Mutations in a nanobody directed at a Clostridium acyl carrier-related protein

The starting design was a 124-residue nanobody (VHH) that sat with its three CDR loops against a peptide maturation system acyl carrier-related protein from Clostridium. All structures and binding outcomes described here were computed, and none was measured experimentally. Residues are numbered sequentially along each chain, without an antibody numbering scheme.

Target: MKDKKIIREKLLDILSNKYKRNIDKKENIWDLNLLGKAIRMEPSDLLCFFFDIEKQFNITISEEDIVKGKIKTVNTITEVIYKQCI

Starting design: QVQLVESVGGLVQPGDSLRLSCAASGPEELLNRLAWFRQVPGKEREFVSHIFNVGITKYADSVEGRFTISRDSAKRTVYLQMNTLAPEDTAAYYCAALRKRTGDSSFLERVASWGQGTLVTVSS

Computed backbone of the complex, before any changes:
């Protein structure tokens, strides 16, 4: 779906430009935990990224999605954002 | 305060196309979600199309494939391209600015501001 591609590209731009994480645009990297070995974001960076997402996409991420650990990978975050955009 | 001004609608024949525009002014943070609704006299306003700032779009089933919503790069004008018009598309068309989604709120429930509306008539 082109809408999810738009969201993902914007996420990747934020990660690259602000958090200096130049994630390959291949699908297998996008399912990896942002805090994991491959990407190694600090927990404080992930928290800031969460607020950047809410601000830049003008959305409110649900408590349910946060509690269920959906703010974890590029792909799961894309799905969370998409749900709040429609 | 958001102000929304629709272009002049029109009278067209079945199968024709028509493009509506809506000029939006006001605080930028209130213009992220713009939409089109329509109303046939005696009926409730119904959702037609929605565009979210980053280019995410949504359409009512009755117009998907025939109508296209878009906006300019400055994001102060939203357009509705209406193709393959039929008599059932006859309605007053309204531009709207929407609040953020909360829970399972409908598009109609999220409207914060309405335009004055413009009439589109498709002859039978």
């Amino acid at each position: 779906m082109k809408d999810k591609k738009i969201i993902r590209e914007k996420l990747l731009d934020i990660l690259s430009n602000k958090y200096k994480r130049n994630i390959d645009k291949k699908e297998n990297i996008w399912d990896l935990n942002l805090l994991g070995k491959a990407i190694r974001m600090e927990p404080s960076d992930l928290l800031c990224f969460f607020f950047d997402i809410e601000k830049q996409f003008n959305i409110t991420i649900s408590e349910e999605d946060i509690v269920k650990g959906k703010i974890k990978t590029v792909n799961t975050i894309t799905e969370v954002i998409y749900k709040q955009c429609i | 305060q958001v102000q929304l001004v629709e272009s002049v609608g029109g009278l067209v024949q079945p199968g024709d196309s028509l493009r509506l525009s809506c000029a939006a002014s006001g605080p930028e943070e209130l213009l992220n979600r713009l939409a089109w609704f329509r109303q046939v006299p005696g009926k409730e306003r119904e959702f037609v199309s929605h565009i979210f700032n980053v280019g995410i779009t949504k359409y009512a089933d009755s117009v998907e494939g025939r109508f296209t919503i878009s906006r300019d790069s400055a994001k102060r004008t939203v357009y509705l391209q209406m193709n393959t018009l039929a008599p059932e598309d006859t309605a007053a068309y309204y531009c709207a600015a929407l609040r953020k989604r909360t829970g399972d709120s409908s598009f109609l429930e999220r409207v914060a501001s309405w335009g004055q509306g413009t009439l589109v008539t498709v002859s039978s």

In CDR1, Asn32 lay against target Asn58, and Arg33 hydrogen-bonded to that residue's backbone. In CDR2, Phe52 contacted target Phe57, Asn58 and Cys85, Val54 met Lys10, and Ile56 rested on Asp3, Ile7 and Cys85. In CDR3, Lys100 lay along target Asn58 and Ile59, Arg101 hydrogen-bonded to the backbone of Lys83 and the C-terminal Ile86, and Phe107 leaned on Ile86. Each design below carried one binder mutation and was compared with the parent, the best design up to that point.

(1) K100T, in CDR3, was examined first, and predicted binding was diminished by it. Lys100 had lain along the target loop at Asn58 and Ile59, whereas the threonine design could not be placed with confidence. The short, branched side chain probably could not cover the surface reached by lysine's long aliphatic stem.

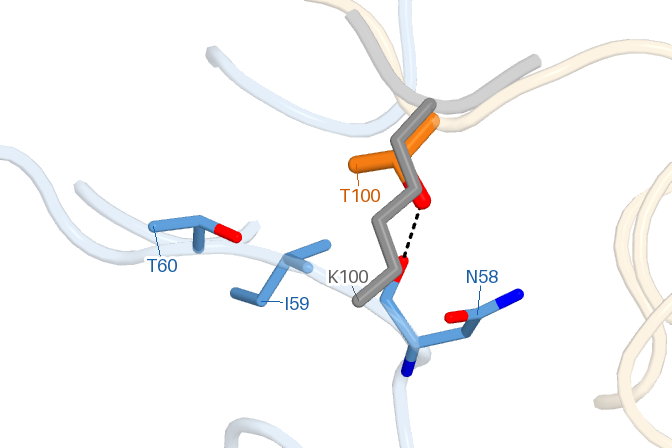
K100T beside target Asn58, Ile59 and Thr60, with the old side chain in gray, the new one in orange and target residues in blue. Throughout, dashed lines are the polar contacts of just the one model drawn; only those that persist from model to model count as bonds in the text.

(2) Compared with the parent, the design carrying R101S, also in CDR3, showed a loss of predicted affinity. Arg101 had hydrogen-bonded to the backbone of target Lys83 and Ile86, and with serine no reliable pose emerged. Arginine can donate hydrogen bonds to backbone oxygens that serine is presumably too short to reach.

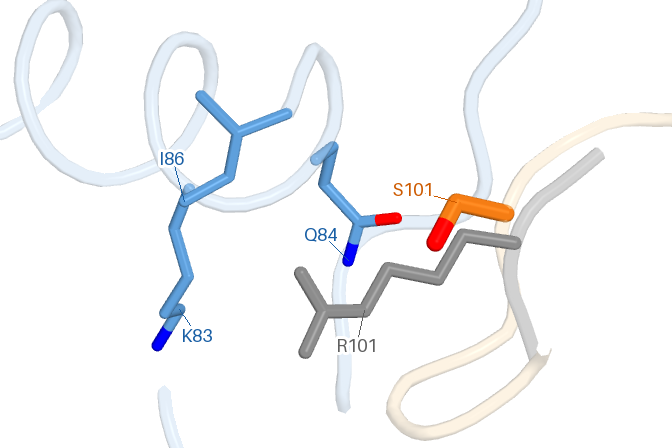
R101S with target Lys83, Gln84 and Ile86.

(3) With F107Y in CDR3, the design likely ranked above the parent as a binder. Tyrosine rested on target Ile86 as phenylalanine had, while binder His50 gained contact with Ile86 and binder Ile56 with Tyr82. Adding a hydroxyl to a ring of the same shape may have settled the binder around the target's C-terminus. This design became the parent.

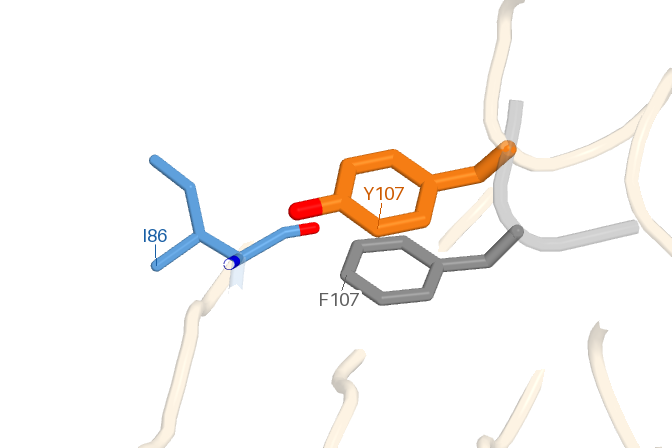
F107Y with target Ile86.

(4) After Y107I, the modelled interface was plausibly less stable. Isoleucine kept no consistent contact with the target where tyrosine had met Ile86, although binder Asn32 returned to target Asn58. Hydrophobicity alone seemed insufficient here, perhaps because a branched side chain lacks the ring's reach and flat face.

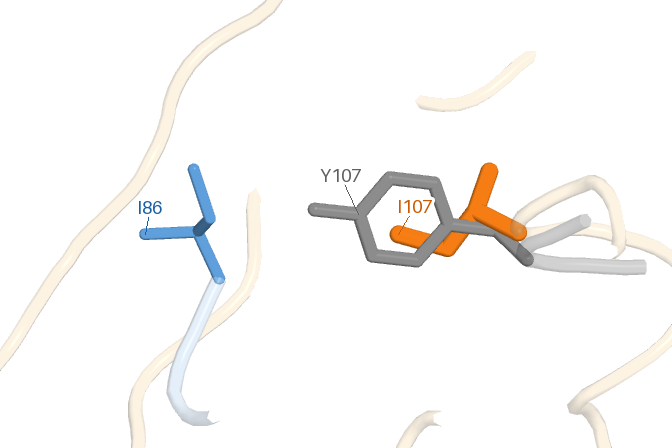
Y107I with target Ile86.

(5) Given V54A in CDR2, binding was expected to weaken. In the parent, Val54 only grazed target Ile6 and Lys10. Alanine made no lasting contact, and nearby binder Ile56 lost its hold on target Tyr82. Even the marginal nonpolar bulk of valine may therefore have helped seat the loop.

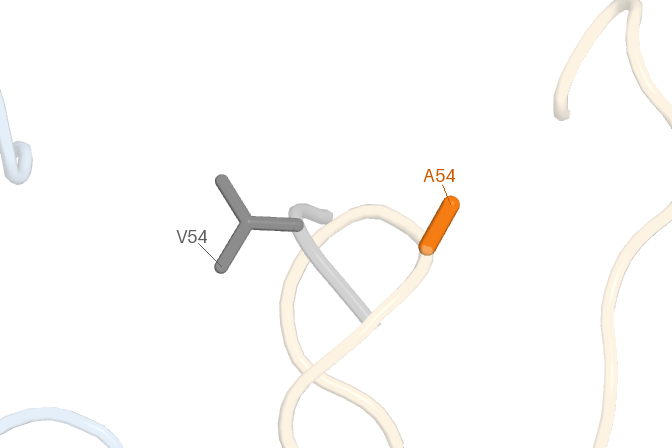
V54A, with the old binder laid onto the new pose and no target residue close enough to be drawn.

(6) G55V was examined at the next CDR2 position, and predicted binding was greatly diminished by it. Gly55 had only brushed target Asp3, yet the valine design had no dependable pose. So light a contact did not explain the loss. Valine may have crowded the target helix or disfavored a backbone conformation open to glycine.

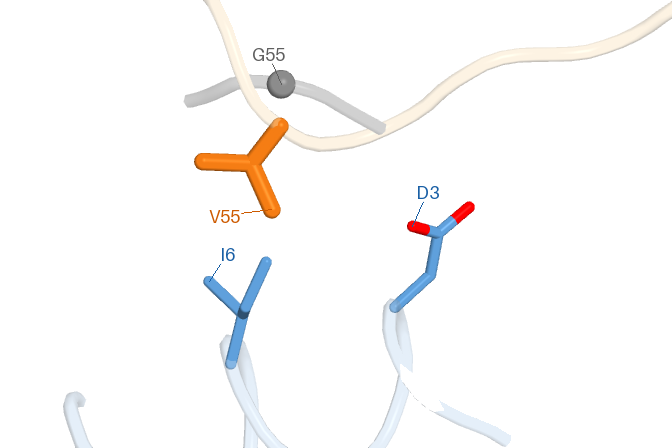
G55V near target Asp3 and Ile6, with the variant laid onto the earlier design's pose.

(7) Relative to the parent, the design carrying V54I showed a gain in predicted affinity. Where valine had skimmed target Ile6 and Lys10, isoleucine packed against Phe57. One extra carbon apparently brought the side chain within reach of this hydrophobic ring, consistent with the loss seen on shortening it to alanine. V54I was carried forward alongside F107Y.

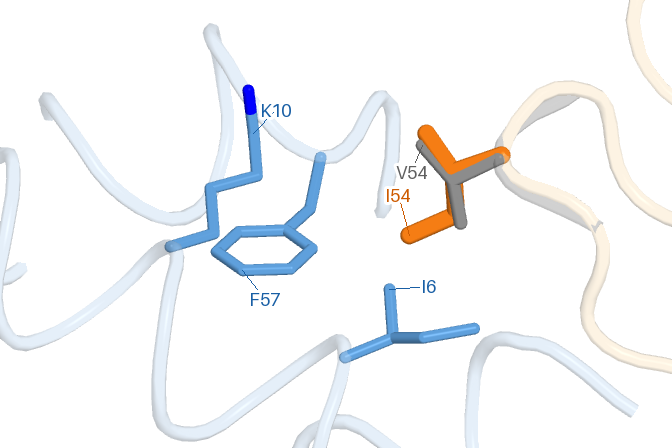
V54I with target Ile6, Lys10 and Phe57.

(8) With I54F, the design likely ranked alongside the parent in predicted binding. Phenylalanine kept the contact with target Phe57 and added Lys10. Elsewhere, binder Phe52 reached target Ile59 and Lys100 hydrogen-bonded to Asn58, but Ile56 left Tyr82. The site thus seemed to accept a larger hydrophobic group without net benefit, and Ile54 was retained.

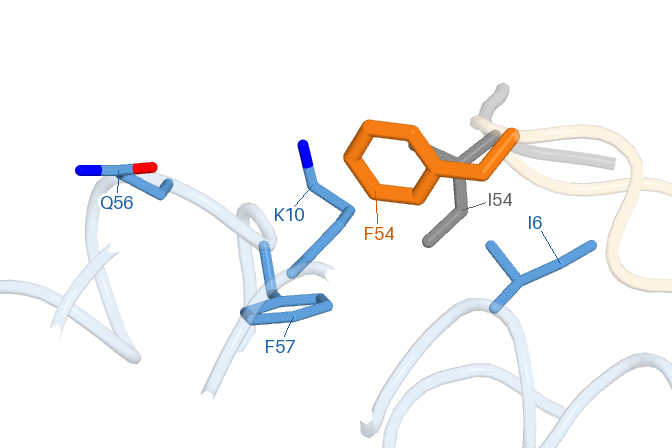
I54F with target Ile6, Lys10, Gln56 and Phe57.

(9) After Y107F, which restored the original residue, the modelled interface was plausibly less stable. Either ring lay against target Ile86, so the contacts did not account for the difference. The result nevertheless agreed with design 3 in pointing to a contribution from the tyrosine hydroxyl.

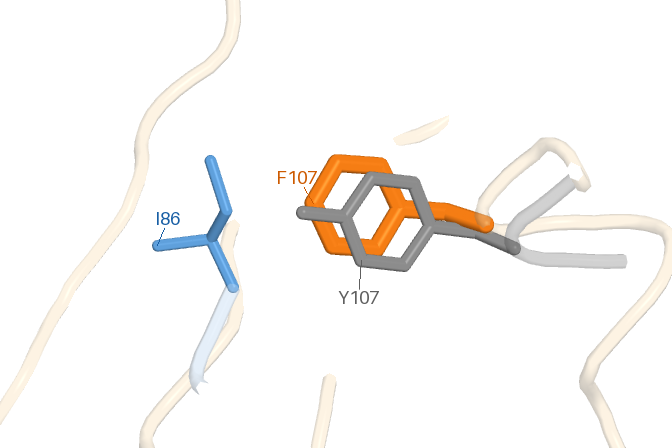
Y107F with target Ile86.

(10) Given I56N in CDR2, binding was expected to be much weaker. Ile56 had nestled among target Asp3, Ile7, Tyr82 and Cys85, bridging the N-terminal and C-terminal helices. With asparagine, the binder could not be positioned with any certainty. Because the two side chains are similar in size, the likely cause was a polar amide in a largely nonpolar recess.

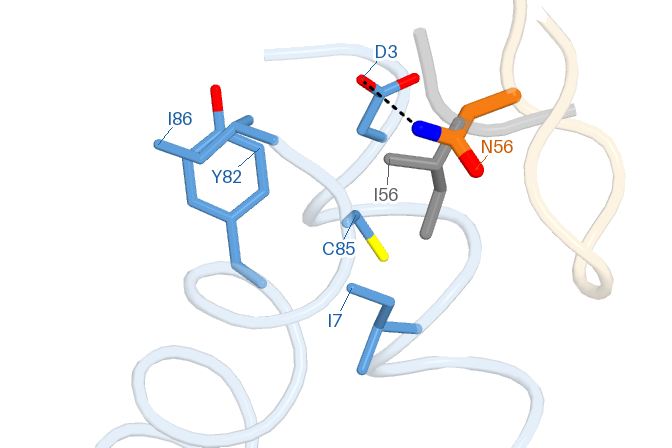
I56N with target Asp3, Ile7, Tyr82, Cys85 and Ile86.

(11) Y107W was examined, and predicted binding was reduced by it. Tryptophan still lay on target Ile86, and binder Lys100 gained a hydrogen bond to Asn58, so the contacts offered no clear explanation. Since tyrosine had also outperformed phenylalanine and isoleucine, the position appeared to favor a single ring with a polar tip over bulk or hydrophobicity as such.

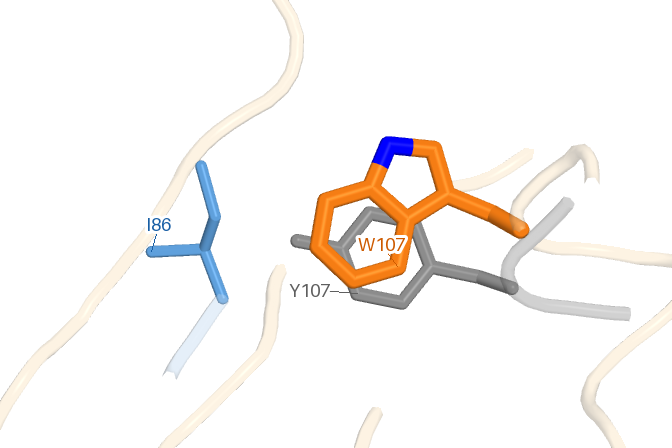
Y107W with target Ile86.

(12) Against the parent, the design carrying R33Q in CDR1 showed a loss of predicted affinity. Glutamine reproduced arginine's hydrogen bonds to target Asn58, including its backbone, and binder Asn32 gained contact there. However, binder His50 parted from target Ile86, Ile56 parted from Tyr82, and Thr57 lost a backbone hydrogen bond that it made to Asp3 in the parent. The shorter, neutral side chain may have preserved its own bonds at the cost of shifting CDR2.

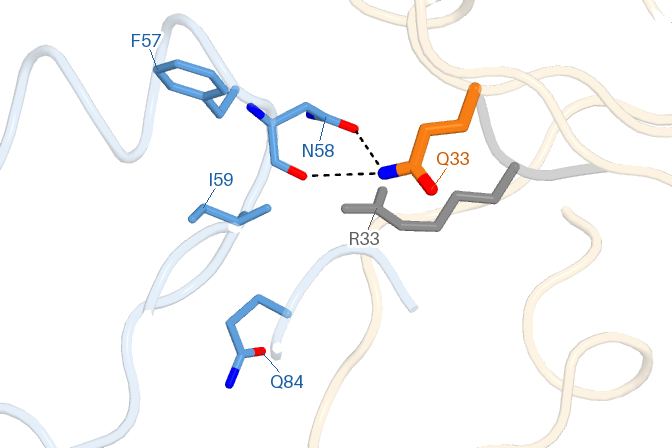
R33Q with target Phe57, Asn58, Ile59 and Gln84.

(13) With I54E, the design likely ranked below the parent as a binder. Glutamate gave up the packing against target Phe57 and found no stable partner, although binder Lys100 hydrogen-bonded to Asn58. A carboxylate is costly to strip of water, which probably made it unsuitable for a spot that had accepted isoleucine and phenylalanine.

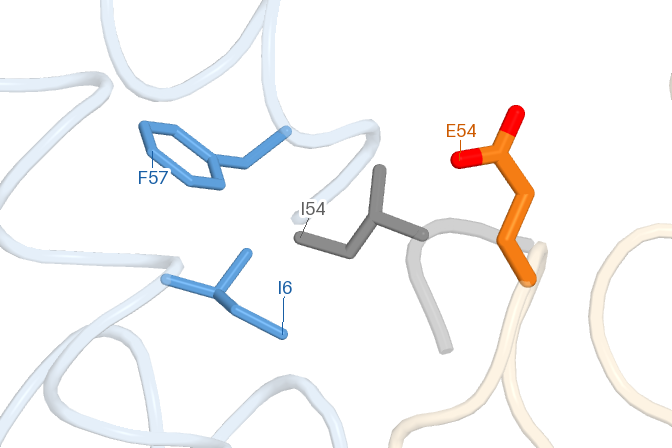
I54E with target Ile6 and Phe57.

(14) After F52N in CDR2, the modelled interface was plausibly far more stable. Phe52 had pressed against target Phe57 and Cys85, whereas asparagine only grazed Cys85. Meanwhile, binder Tyr107 gained a hydrogen bond to the backbone of target Ile86. Despite its contacts, the bulky ring may have kept the binder from seating well, though this remained an inference. F52N joined V54I and F107Y in the parent.

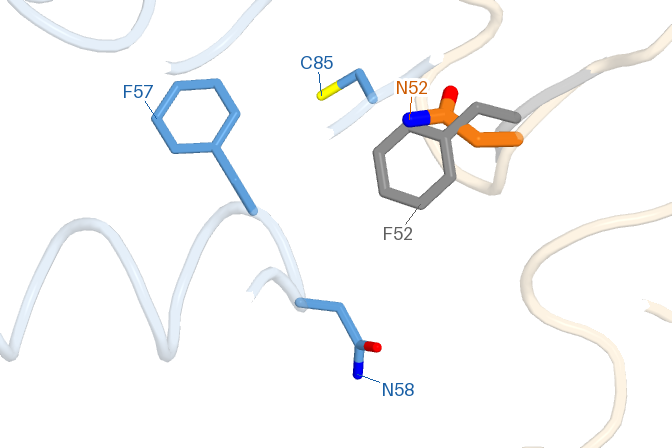
F52N with target Phe57, Asn58 and Cys85.

(15) Given R110Y in CDR3, binding was expected to decline. In the parent, Arg110 hydrogen-bonded to the backbone of target Ile86, but tyrosine made no persistent contact. Other binder arginines rearranged: Arg33 lost a bond to target Asn58 and gained bonds to the backbone of Gln84 and Cys85, while Arg101 switched from the backbone of Lys83 to that of Ile86. A flexible, positively charged donor probably suited the target's chain end better than a neutral ring did.

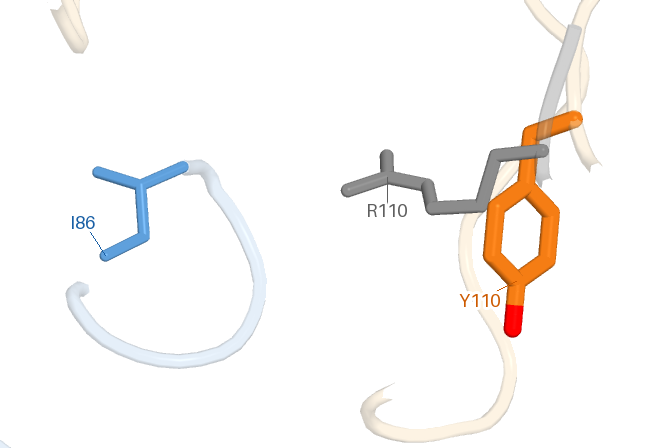
R110Y with target Ile86.

(16) T57V, in CDR2, was examined, and predicted binding was essentially unaffected by it. Valine kept the hydrogen bond to target Asp3, which came from the binder's backbone and so needed no threonine hydroxyl. Neighboring binder Ile56 lost contact with target Ile6, with little apparent consequence. Thr57 was retained.

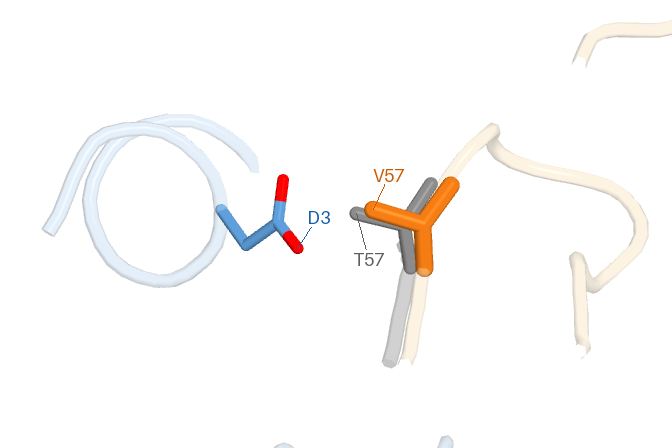
T57V with target Asp3.

The best design overall was design 14, which carried F52N+V54I+F107Y. It was predicted to bind far better than the starting design, and its interface was modelled with confidence.

Final design: QVQLVESVGGLVQPGDSLRLSCAASGPEELLNRLAWFRQVPGKEREFVSHINNIGITKYADSVEGRFTISRDSAKRTVYLQMNTLAPEDTAAYYCAALRKRTGDSSYLERVASWGQGTLVTVSS

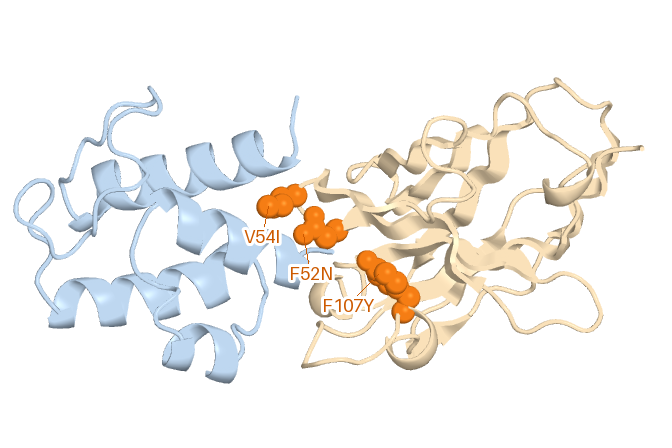
The whole final complex, with the target in pale blue, the binder in pale orange and side chains that differ from the start as orange spheres.

Taken together, the predictions favored a binder that covered a nonpolar patch on the target's helices and supplied hydrogen-bond donors around it. Binder Ile56 occupied the recess formed by target Asp3, Ile6, Ile7, Tyr82 and Cys85, and position 54 needed a hydrophobic side chain large enough to reach Phe57, either isoleucine or phenylalanine. Glycine was preferred at position 55 and the smaller, polar asparagine at 52, while the backbone bond from position 57 tolerated threonine or valine. At the target's C-terminus, the predictions favored Tyr107 against Ile86, accompanied by His50 and Lys58, with Arg101 and Arg110 bonding to the target backbone. At the target's Asn58 loop, they favored the long, basic Arg33 and Lys100.

The changes to avoid, by the same predictions, were replacing those basic residues at 33, 100, 101 or 110 with the neutral ones tried, putting a polar side chain at 56 or a very small or acidic one at 54, adding bulk at 55, keeping phenylalanine at 52, and exchanging Tyr107 for a purely hydrophobic or larger side chain.